# A nanobody against the loops of a YjgF-like protein

The starting design is a 116-residue nanobody that lies across a patch of surface loops on a YjgF-like protein, using its framework as well as its CDRs. Every structure and binding change described here comes from a computational model, and none has been measured.

Target sequence: MSVASTHPSLSIVSTPNAPGAIGPYSQAIKVGDLLFCSGCLPVDPSTGAIPDDVAAQTKQALKNLRAVVEAGGSELGKVAKTTVFLKNMNDFLTVNKYYEDAFGDHKPARSAVEVARLPKDVLVEIECIASLK

Starting nanobody: EVQLVESGGGLVQAGGSLGLSCSASGLTDKNVVLGWYRQAPGKQREFVARITYSGSTEYADTVKGRFTISRDNAKNTVYLQMNSLKPEDTAVYYCSSDSEFSPMYWGQGTLVTVSS

Predicted starting complex, target first:
Amino acid sequence: MSVASTHPSLSIVSTPNAPGAIGPYSQAIKVGDLLFCSGCLPVDPSTGAIPDDVAAQTKQALKNLRAVVEAGGSELGKVAKTTVFLKNMNDFLTVNKYYEDAFGDHKPARSAVEVARLPKDVLVEIECIASLK
Amino acid sequence: EVQLVESGGGLVQAGGSLGLSCSASGLTDKNVVLGWYRQAPGKQREFVARITYSGSTEYADTVKGRFTISRDNAKNTVYLQMNSLKPEDTAVYYCSSDSEFSPMYWGQGTLVTVSS
Repeated sequence: MSVASTHPSLSIVSTPNAPGAIGPYSQAIKVGDLLFCSGCLPVDPSTGAIPDDVAAQTKQALKNLRAVVEAGGSELGKVAKTTVFLKNMNDFLTVNKYYEDAFGDHKPARSAVEVARLPKDVLVEIECIASLK
Repeated sequence: EVQLVESGGGLVQAGGSLGLSCSASGLTDKNVVLGWYRQAPGKQREFVARITYSGSTEYADTVKGRFTISRDNAKNTVYLQMNSLKPEDTAVYYCSSDSEFSPMYWGQGTLVTVSS
């Protein structure tokens, strides 16, 4: 039995300023006082391009994450938890540099993990949970 | 192996209409997102419209209300109806296919020129 529609307790977030959903998911969902953001890939939403190196990919993934968080009515300073997916843990110092630039003095709770493979063979993907309050 | 072939480009006067089509072959997953991007001379390629297998659509703000994307899943063909064309719509229009796991694939493009 398939679900006919999204329950009224959930709000779907969509923005053209981040890569559109290309599968059975939403860019983000609001429930109560929380915003749940899908993992952001380092795809430029206007060009479809993926940068070649992990530094450029991290910048793009964080730009996309910021766009989704803002479209949901929140901001990076209200991000409570991030999960950073890495193709190669040896890239963590580089990823950390741009992560710190994006969040500034704010330090969300975080998991960082190395994974066997990411969609589109990207080097980094970042998801988050943010406060709506 | 994936091939996207655009057609329908040409010269049209401002205020006019033009329909583009793109035939997709070699797709290994039918649940792909088909779309259109465009590149004007000297500019970066930019998103125009996309349509999911189930028919959900998204448009760039610059074309919303003037352009309509549609698809025929049986033929693996995507269409772009362009109305109320402006000179700034002049560009090479590229068909695209996108899936969760594979890189995007691109057509060779078809030129649309909108004269004043």

Numbering runs sequentially along each chain, without an antibody scheme. Nanobody V33, D98 and E100 gather around target I22, while R50 in CDR2 lies against target G20 and hydrogen-bonds to the backbone of A21. CDR3 also holds target K120, through a salt bridge from D98 and hydrogen bonds involving the backbone at S99 and S102. Framework residues Y37, Q44, R45 and F47, with M104 of CDR3, cover the target's S46–G48 loop.

All mutations are in the nanobody, and each candidate is built on and compared with the working design, the best so far.

## D98Y/S102N

D98Y/S102N is predicted to diminish binding sharply. D98 had rested against target I22 and paired with K120, which S102 also hydrogen-bonded. Tyrosine removes the charge and adds bulk, a plausible cause, but the candidate cannot be placed reliably and the two mutations cannot be separated.

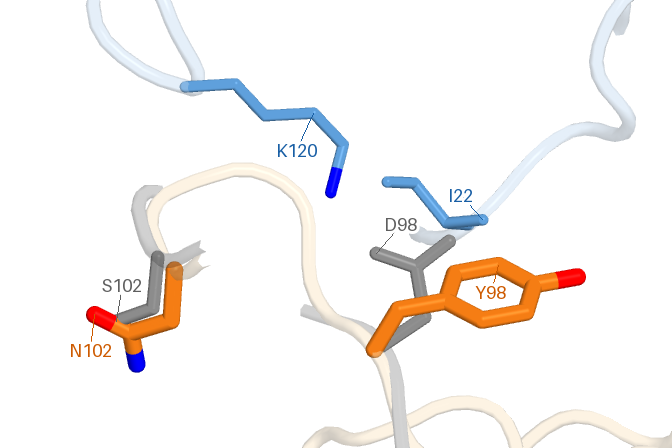
D98Y/S102N near target I22 and K120, with old side chains in gray, new ones in orange and target residues in blue. Here and below, any dashes link polar atoms that lie close in one sampled model; the description keeps to bonds found in a majority of the models.

## F101L

Modelled binding gets a boost from F101L. The phenylalanine only grazed target K120, and leucine just brushes K120 and R117, but neighboring E100 gains a backbone-to-backbone hydrogen bond with K120. The smaller side chain may let CDR3 settle against that loop. This becomes the working design.

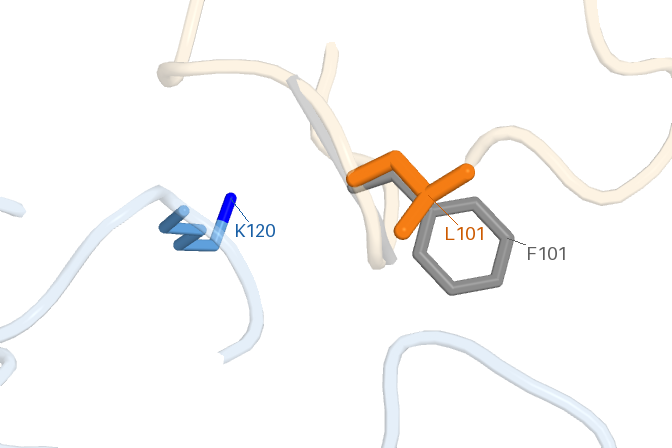
F101L beside target K120.

## D98I/L101Y

With D98I/L101Y, predicted binding is greatly diminished. Isoleucine cannot reproduce D98's salt bridge to target K120, and tyrosine returns a ring to the lightly engaged position 101. Either could be responsible, and there is no trustworthy pose to inspect.

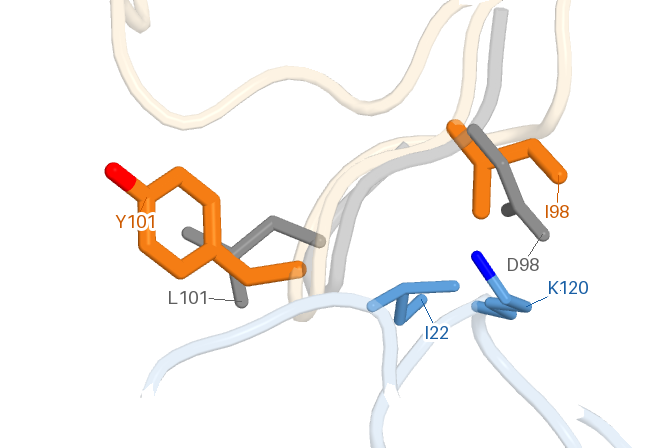
D98I/L101Y with target I22 and K120.

## E100L/P103G

E100L/P103G is predicted to diminish binding. Leucine keeps E100's contact with target I22 and its backbone bond to K120, but trades G23 for P119. Position 103 only skims K120 as either residue. Hydrogen bonds from S99 and S102 to target K120 disappear, as does R45's to T47, perhaps because replacing a rigid proline with glycine loosens CDR3, though the leucine may contribute.

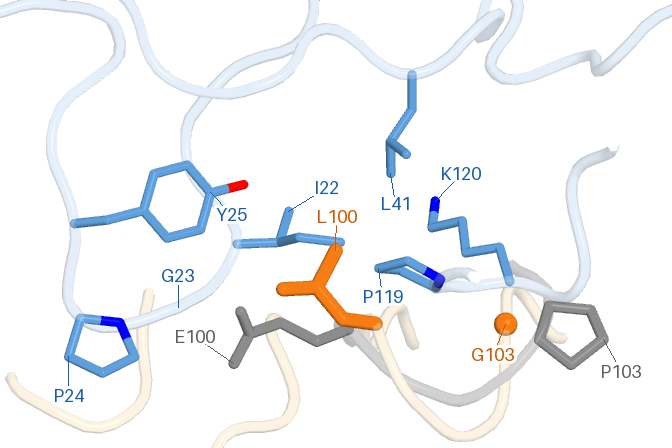
E100L/P103G among target I22, G23, P119 and K120.

## E58D/E100P

The model expects diminished binding from E58D/E100P. E58 lay against target P16, whereas the shorter aspartate only just reaches S14. Proline at 100 retains target I22 and the backbone bond to K120 but gives up G23. R45 also loses its bond to target T47, and M104 leaves G48. With losses this scattered, neither mutation can be singled out.

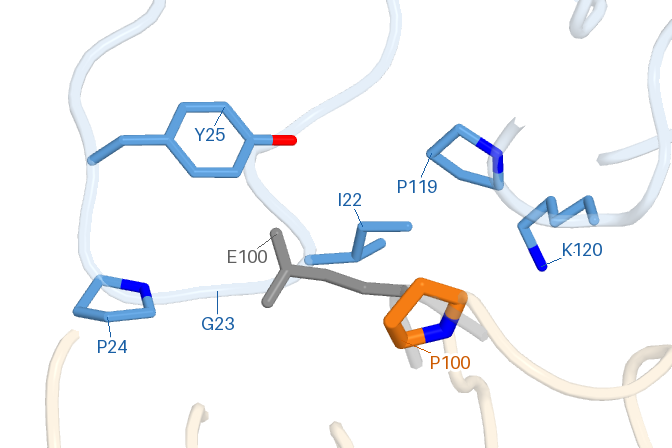
E100P near target I22, G23 and K120.

## Y59F

Y59F leaves predicted binding essentially unchanged. Neither ring makes lasting contact with the target, so the hydroxyl seems dispensable for the interface. Nanobody Y37 picks up target G48 to no clear benefit, and the working design keeps Y59.

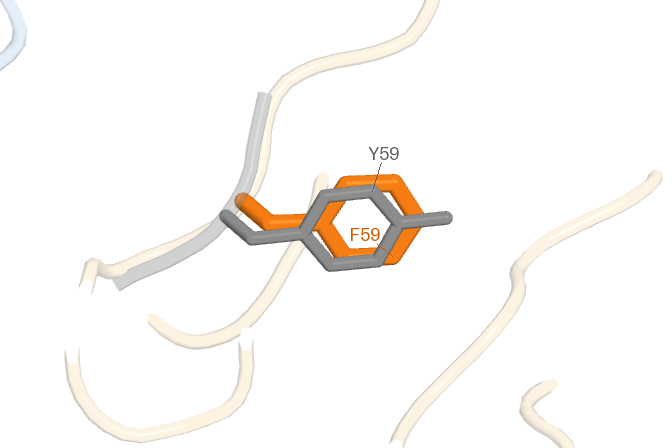
Y59F, with no target residue close enough to draw.

## S99N/L101D

S99N/L101D is expected to diminish binding severely. S99 had a backbone hydrogen bond to target K120, and L101 sat lightly beside K120 and R117. An aspartate might seem suited to those basic neighbors, yet no dependable pose emerges, so the contacts cannot explain the loss.

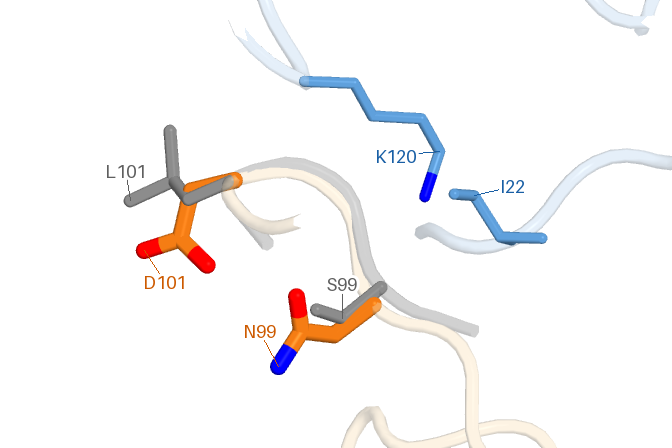
S99N/L101D with target I22 and K120.

## R50E/D98S

Computed binding is heavily diminished by R50E/D98S. Glutamate cannot donate the hydrogen bond that R50 gave to the backbone of target A21, and serine lacks D98's charge for K120. The model finds no convincing placement. Every candidate lacking D98 has fared this way, though always with a second mutation. The working design still carries only F101L.

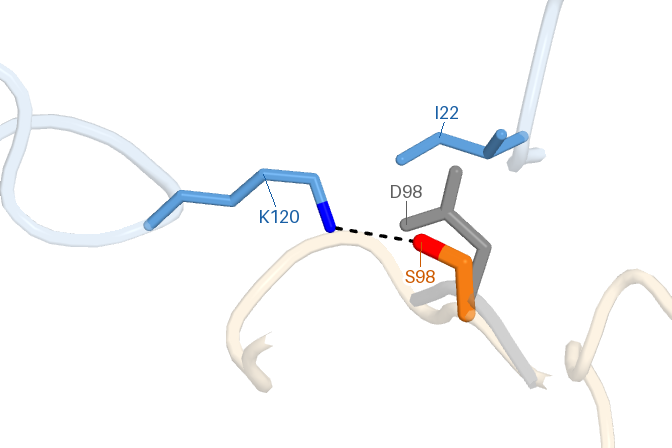
D98S beside target I22 and K120.

## N31Y/E58N

N31Y/E58N is predicted to boost binding substantially. N31 hardly reached target I22, whereas tyrosine lies against G23 and P24, where glycine and proline offer a good surface for an aromatic ring. N58 preserves the contact with target P16 and adds a hydrogen bond to S14.

R50 now bonds to the backbone of target T15 and A18, and the backbone partner of target K120 shifts from E100 to L101. Both mutations make new contacts, so the gain belongs to the pair, and both enter the working design.

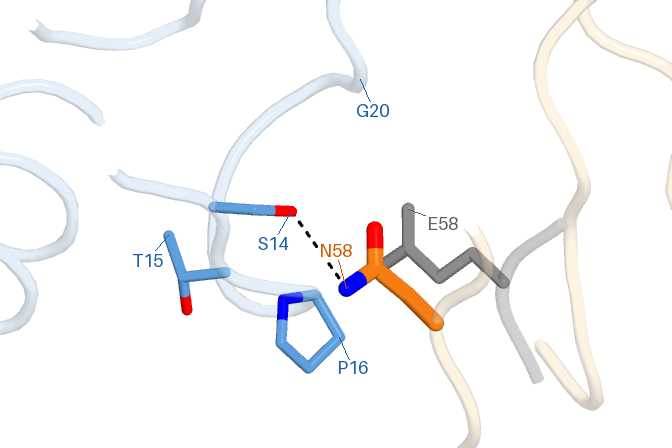
E58N near target S14, T15, P16 and G20.

## R50V

R50V alone greatly diminishes modelled binding. Arginine reached the backbone of target T15 and A18 and lay against G20, while the short, nonpolar valine makes no sustained contact. Y31 also loses target G23 and P24, and N58 its bond to S14, suggesting that R50 positions this whole side of the interface. New bonds from E100 to target K120 and L101 to R117 do not compensate.

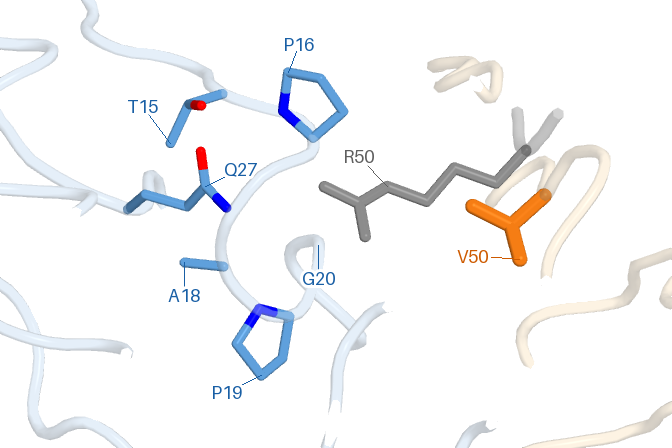
R50V facing target T15, A18 and G20.

## N58M

N58M is predicted to diminish binding. Methionine rests on target T15 and P16 but gives up asparagine's hydrogen bond to S14. R50 exchanges its bond to target T15 for one to A21, and Y31 slips off G23 and P24. The small amide probably helps keep its neighbors in register in a way that hydrophobic contact does not.

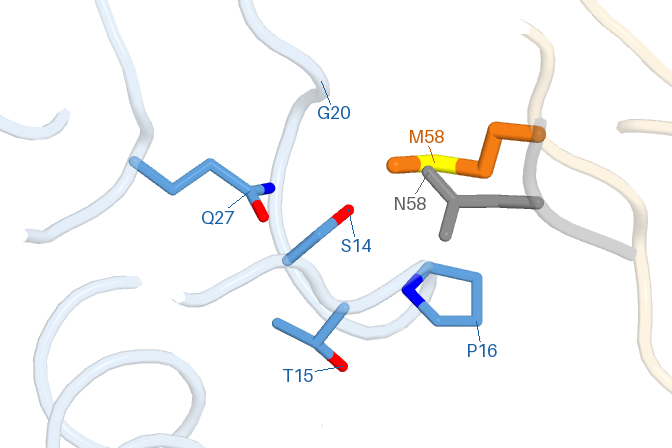
N58M beside target S14, T15 and P16.

## T52S

A boost in predicted binding follows T52S. Threonine and serine both merely brush target A21, so the contacts do not reveal why dropping a methyl group helps. S52 joins the working design.

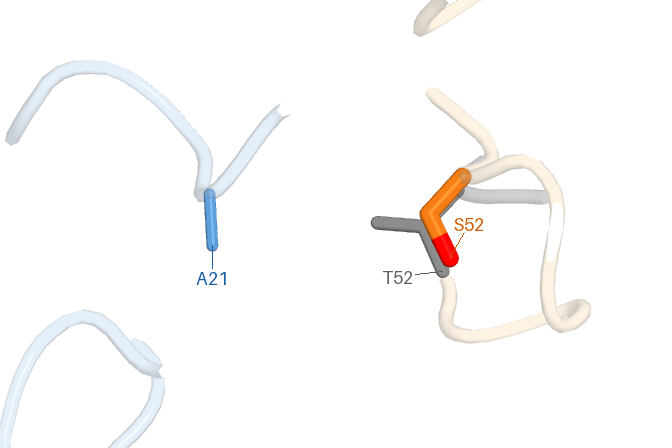
T52S next to target A21.

## L101N

L101N diminishes computed binding. Leucine's backbone was hydrogen-bonded to that of target K120, and asparagine keeps no regular contact at all. Since both have the same main chain, the side chain presumably influences how the loop sits.

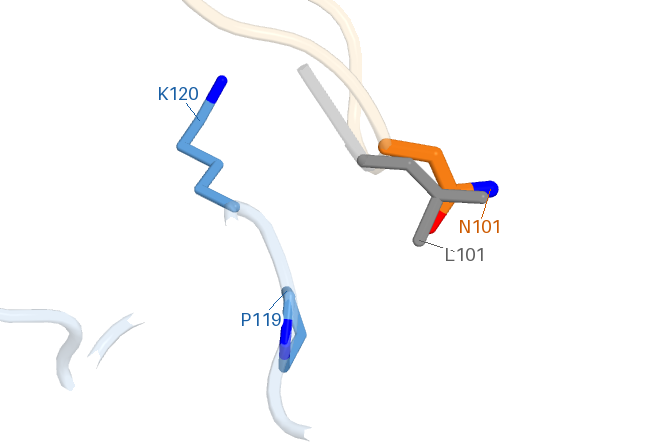
L101N near target P119 and K120.

## L101K

For L101K, the prediction is diminished binding. The backbone bond to target K120 survives, but lysine brings a positive charge close to target R117. Repulsion is the likely cost, and the working design retains leucine.

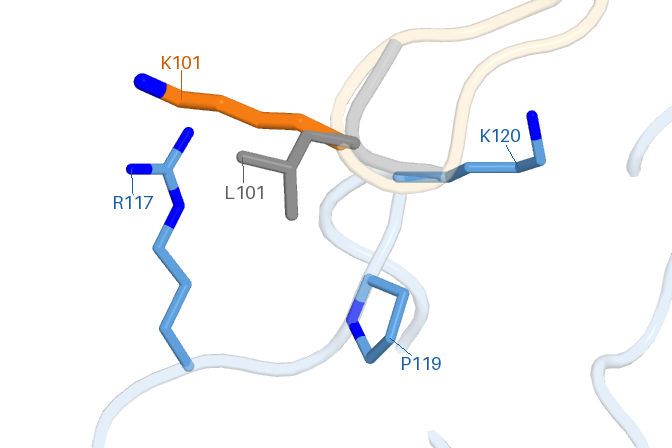
L101K with target R117, P119 and K120.

## R50K

R50K is predicted to diminish binding steeply. Lysine keeps the charge but loses the bonds to the backbone of target T15 and A18, only grazing G20. The framework suffers too, with R45 losing its bond to target T47 and F47 releasing S46. Taken with R50V, this suggests that the site needs arginine's reach and its broad, multiply donating guanidinium group.

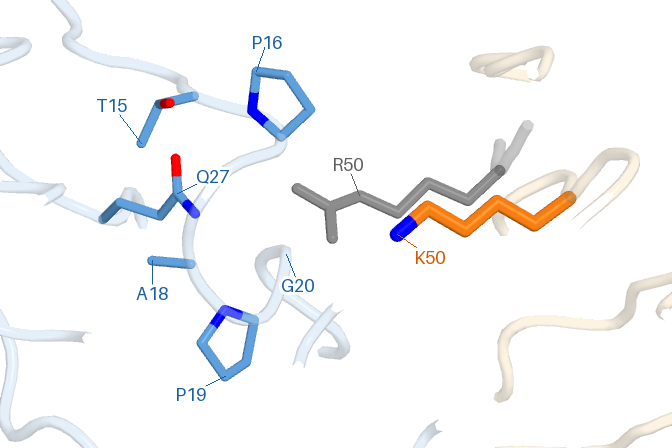
R50K facing target T15, A18 and G20.

## V33I/S99N

V33I/S99N is expected to boost binding. Valine touched only target I22, while the slightly longer isoleucine spreads over G20, A21 and I22. N99 keeps serine's backbone hydrogen bond to target K120. The added nonpolar contact is the visible difference, although neither mutation is tested alone. Asparagine is evidently tolerated here, which casts suspicion on L101D in the earlier pairing, albeit in a different background. Both mutations are carried forward.

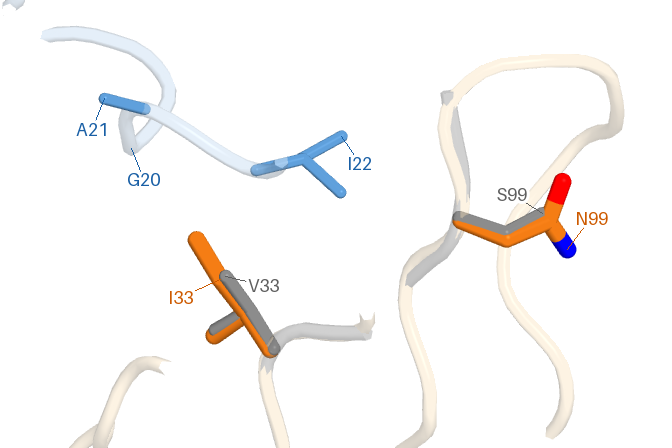
V33I/S99N with target G20, A21 and I22.

## N99V/L101Y

Predicted binding is strongly diminished with N99V/L101Y. Both positions keep their backbone bonds to target K120, but E100 loses target G23 and Y37 loses S46. A branched valine or a bulky tyrosine could be distorting CDR3, though these modest contact changes hardly account for so large a drop.

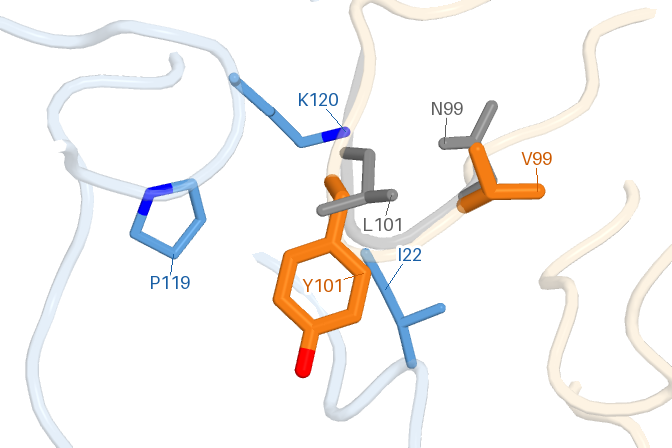
N99V/L101Y near target I22, P119 and K120.

## Y31R

Y31R is predicted to diminish binding. Arginine still meets target G23 but no longer covers P24, consistent with a flat ring suiting that proline better than a flexible, charged chain does. The working design keeps Y31.

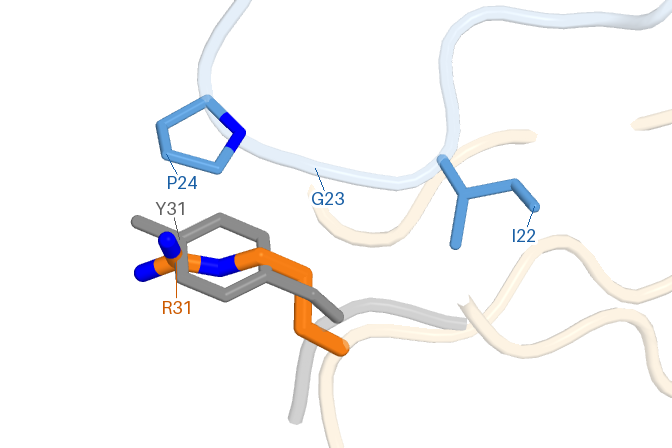
Y31R beside target I22, G23 and P24.

## The resulting design

The best design carries N31Y/V33I/T52S/E58N/S99N/F101L. It is predicted to bind far better than the starting nanobody, with a confidently modelled interface.

Final nanobody: EVQLVESGGGLVQAGGSLGLSCSASGLTDKYVILGWYRQAPGKQREFVARISYSGSTNYADTVKGRFTISRDNAKNTVYLQMNSLKPEDTAVYYCSSDNELSPMYWGQGTLVTVSS

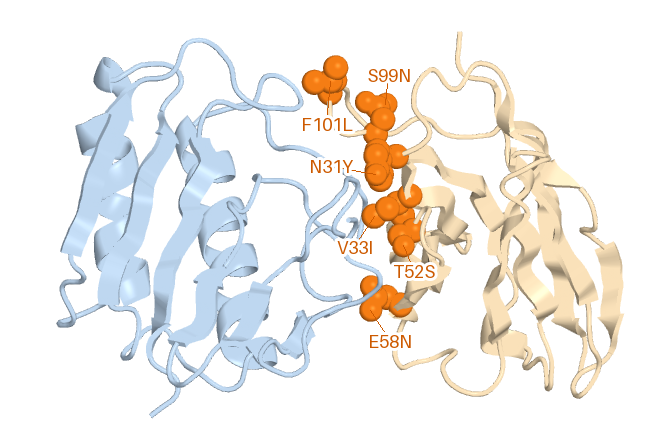
The final complex, with the target in pale blue, the nanobody in pale orange and side chains that differ from the start as orange spheres.

## What this target wants

Along the target's S14–P24 loop, the predictions favor a nanobody that satisfies exposed backbone and covers small nonpolar residues. The clearest requirement is arginine at 50, bonding to target T15 and A18, where neither lysine nor valine will do. Around it they favor asparagine at 58 for target S14, tyrosine at 31 for G23 and P24, isoleucine at 33 across G20–I22, and serine at 52.

At target K120, they favor the D98 salt bridge, though its contribution is never isolated, and a CDR3 shape that preserves backbone hydrogen bonds at 99, 101 and 102. Leucine is the best residue tried at 101, ahead of phenylalanine, asparagine and lysine, and positive charge there appears to conflict with target R117. Paired mutations that remove D98, E100 or P103, or put tyrosine or aspartate at 101, all fare worse and are best avoided.

Finally, nanobody Y37, Q44, R45, F47 and M104 hold the target's S46–G48 loop. None is mutated, but several weaker candidates lose contacts there, so the predictions favor CDR changes that leave this part of the interface seated.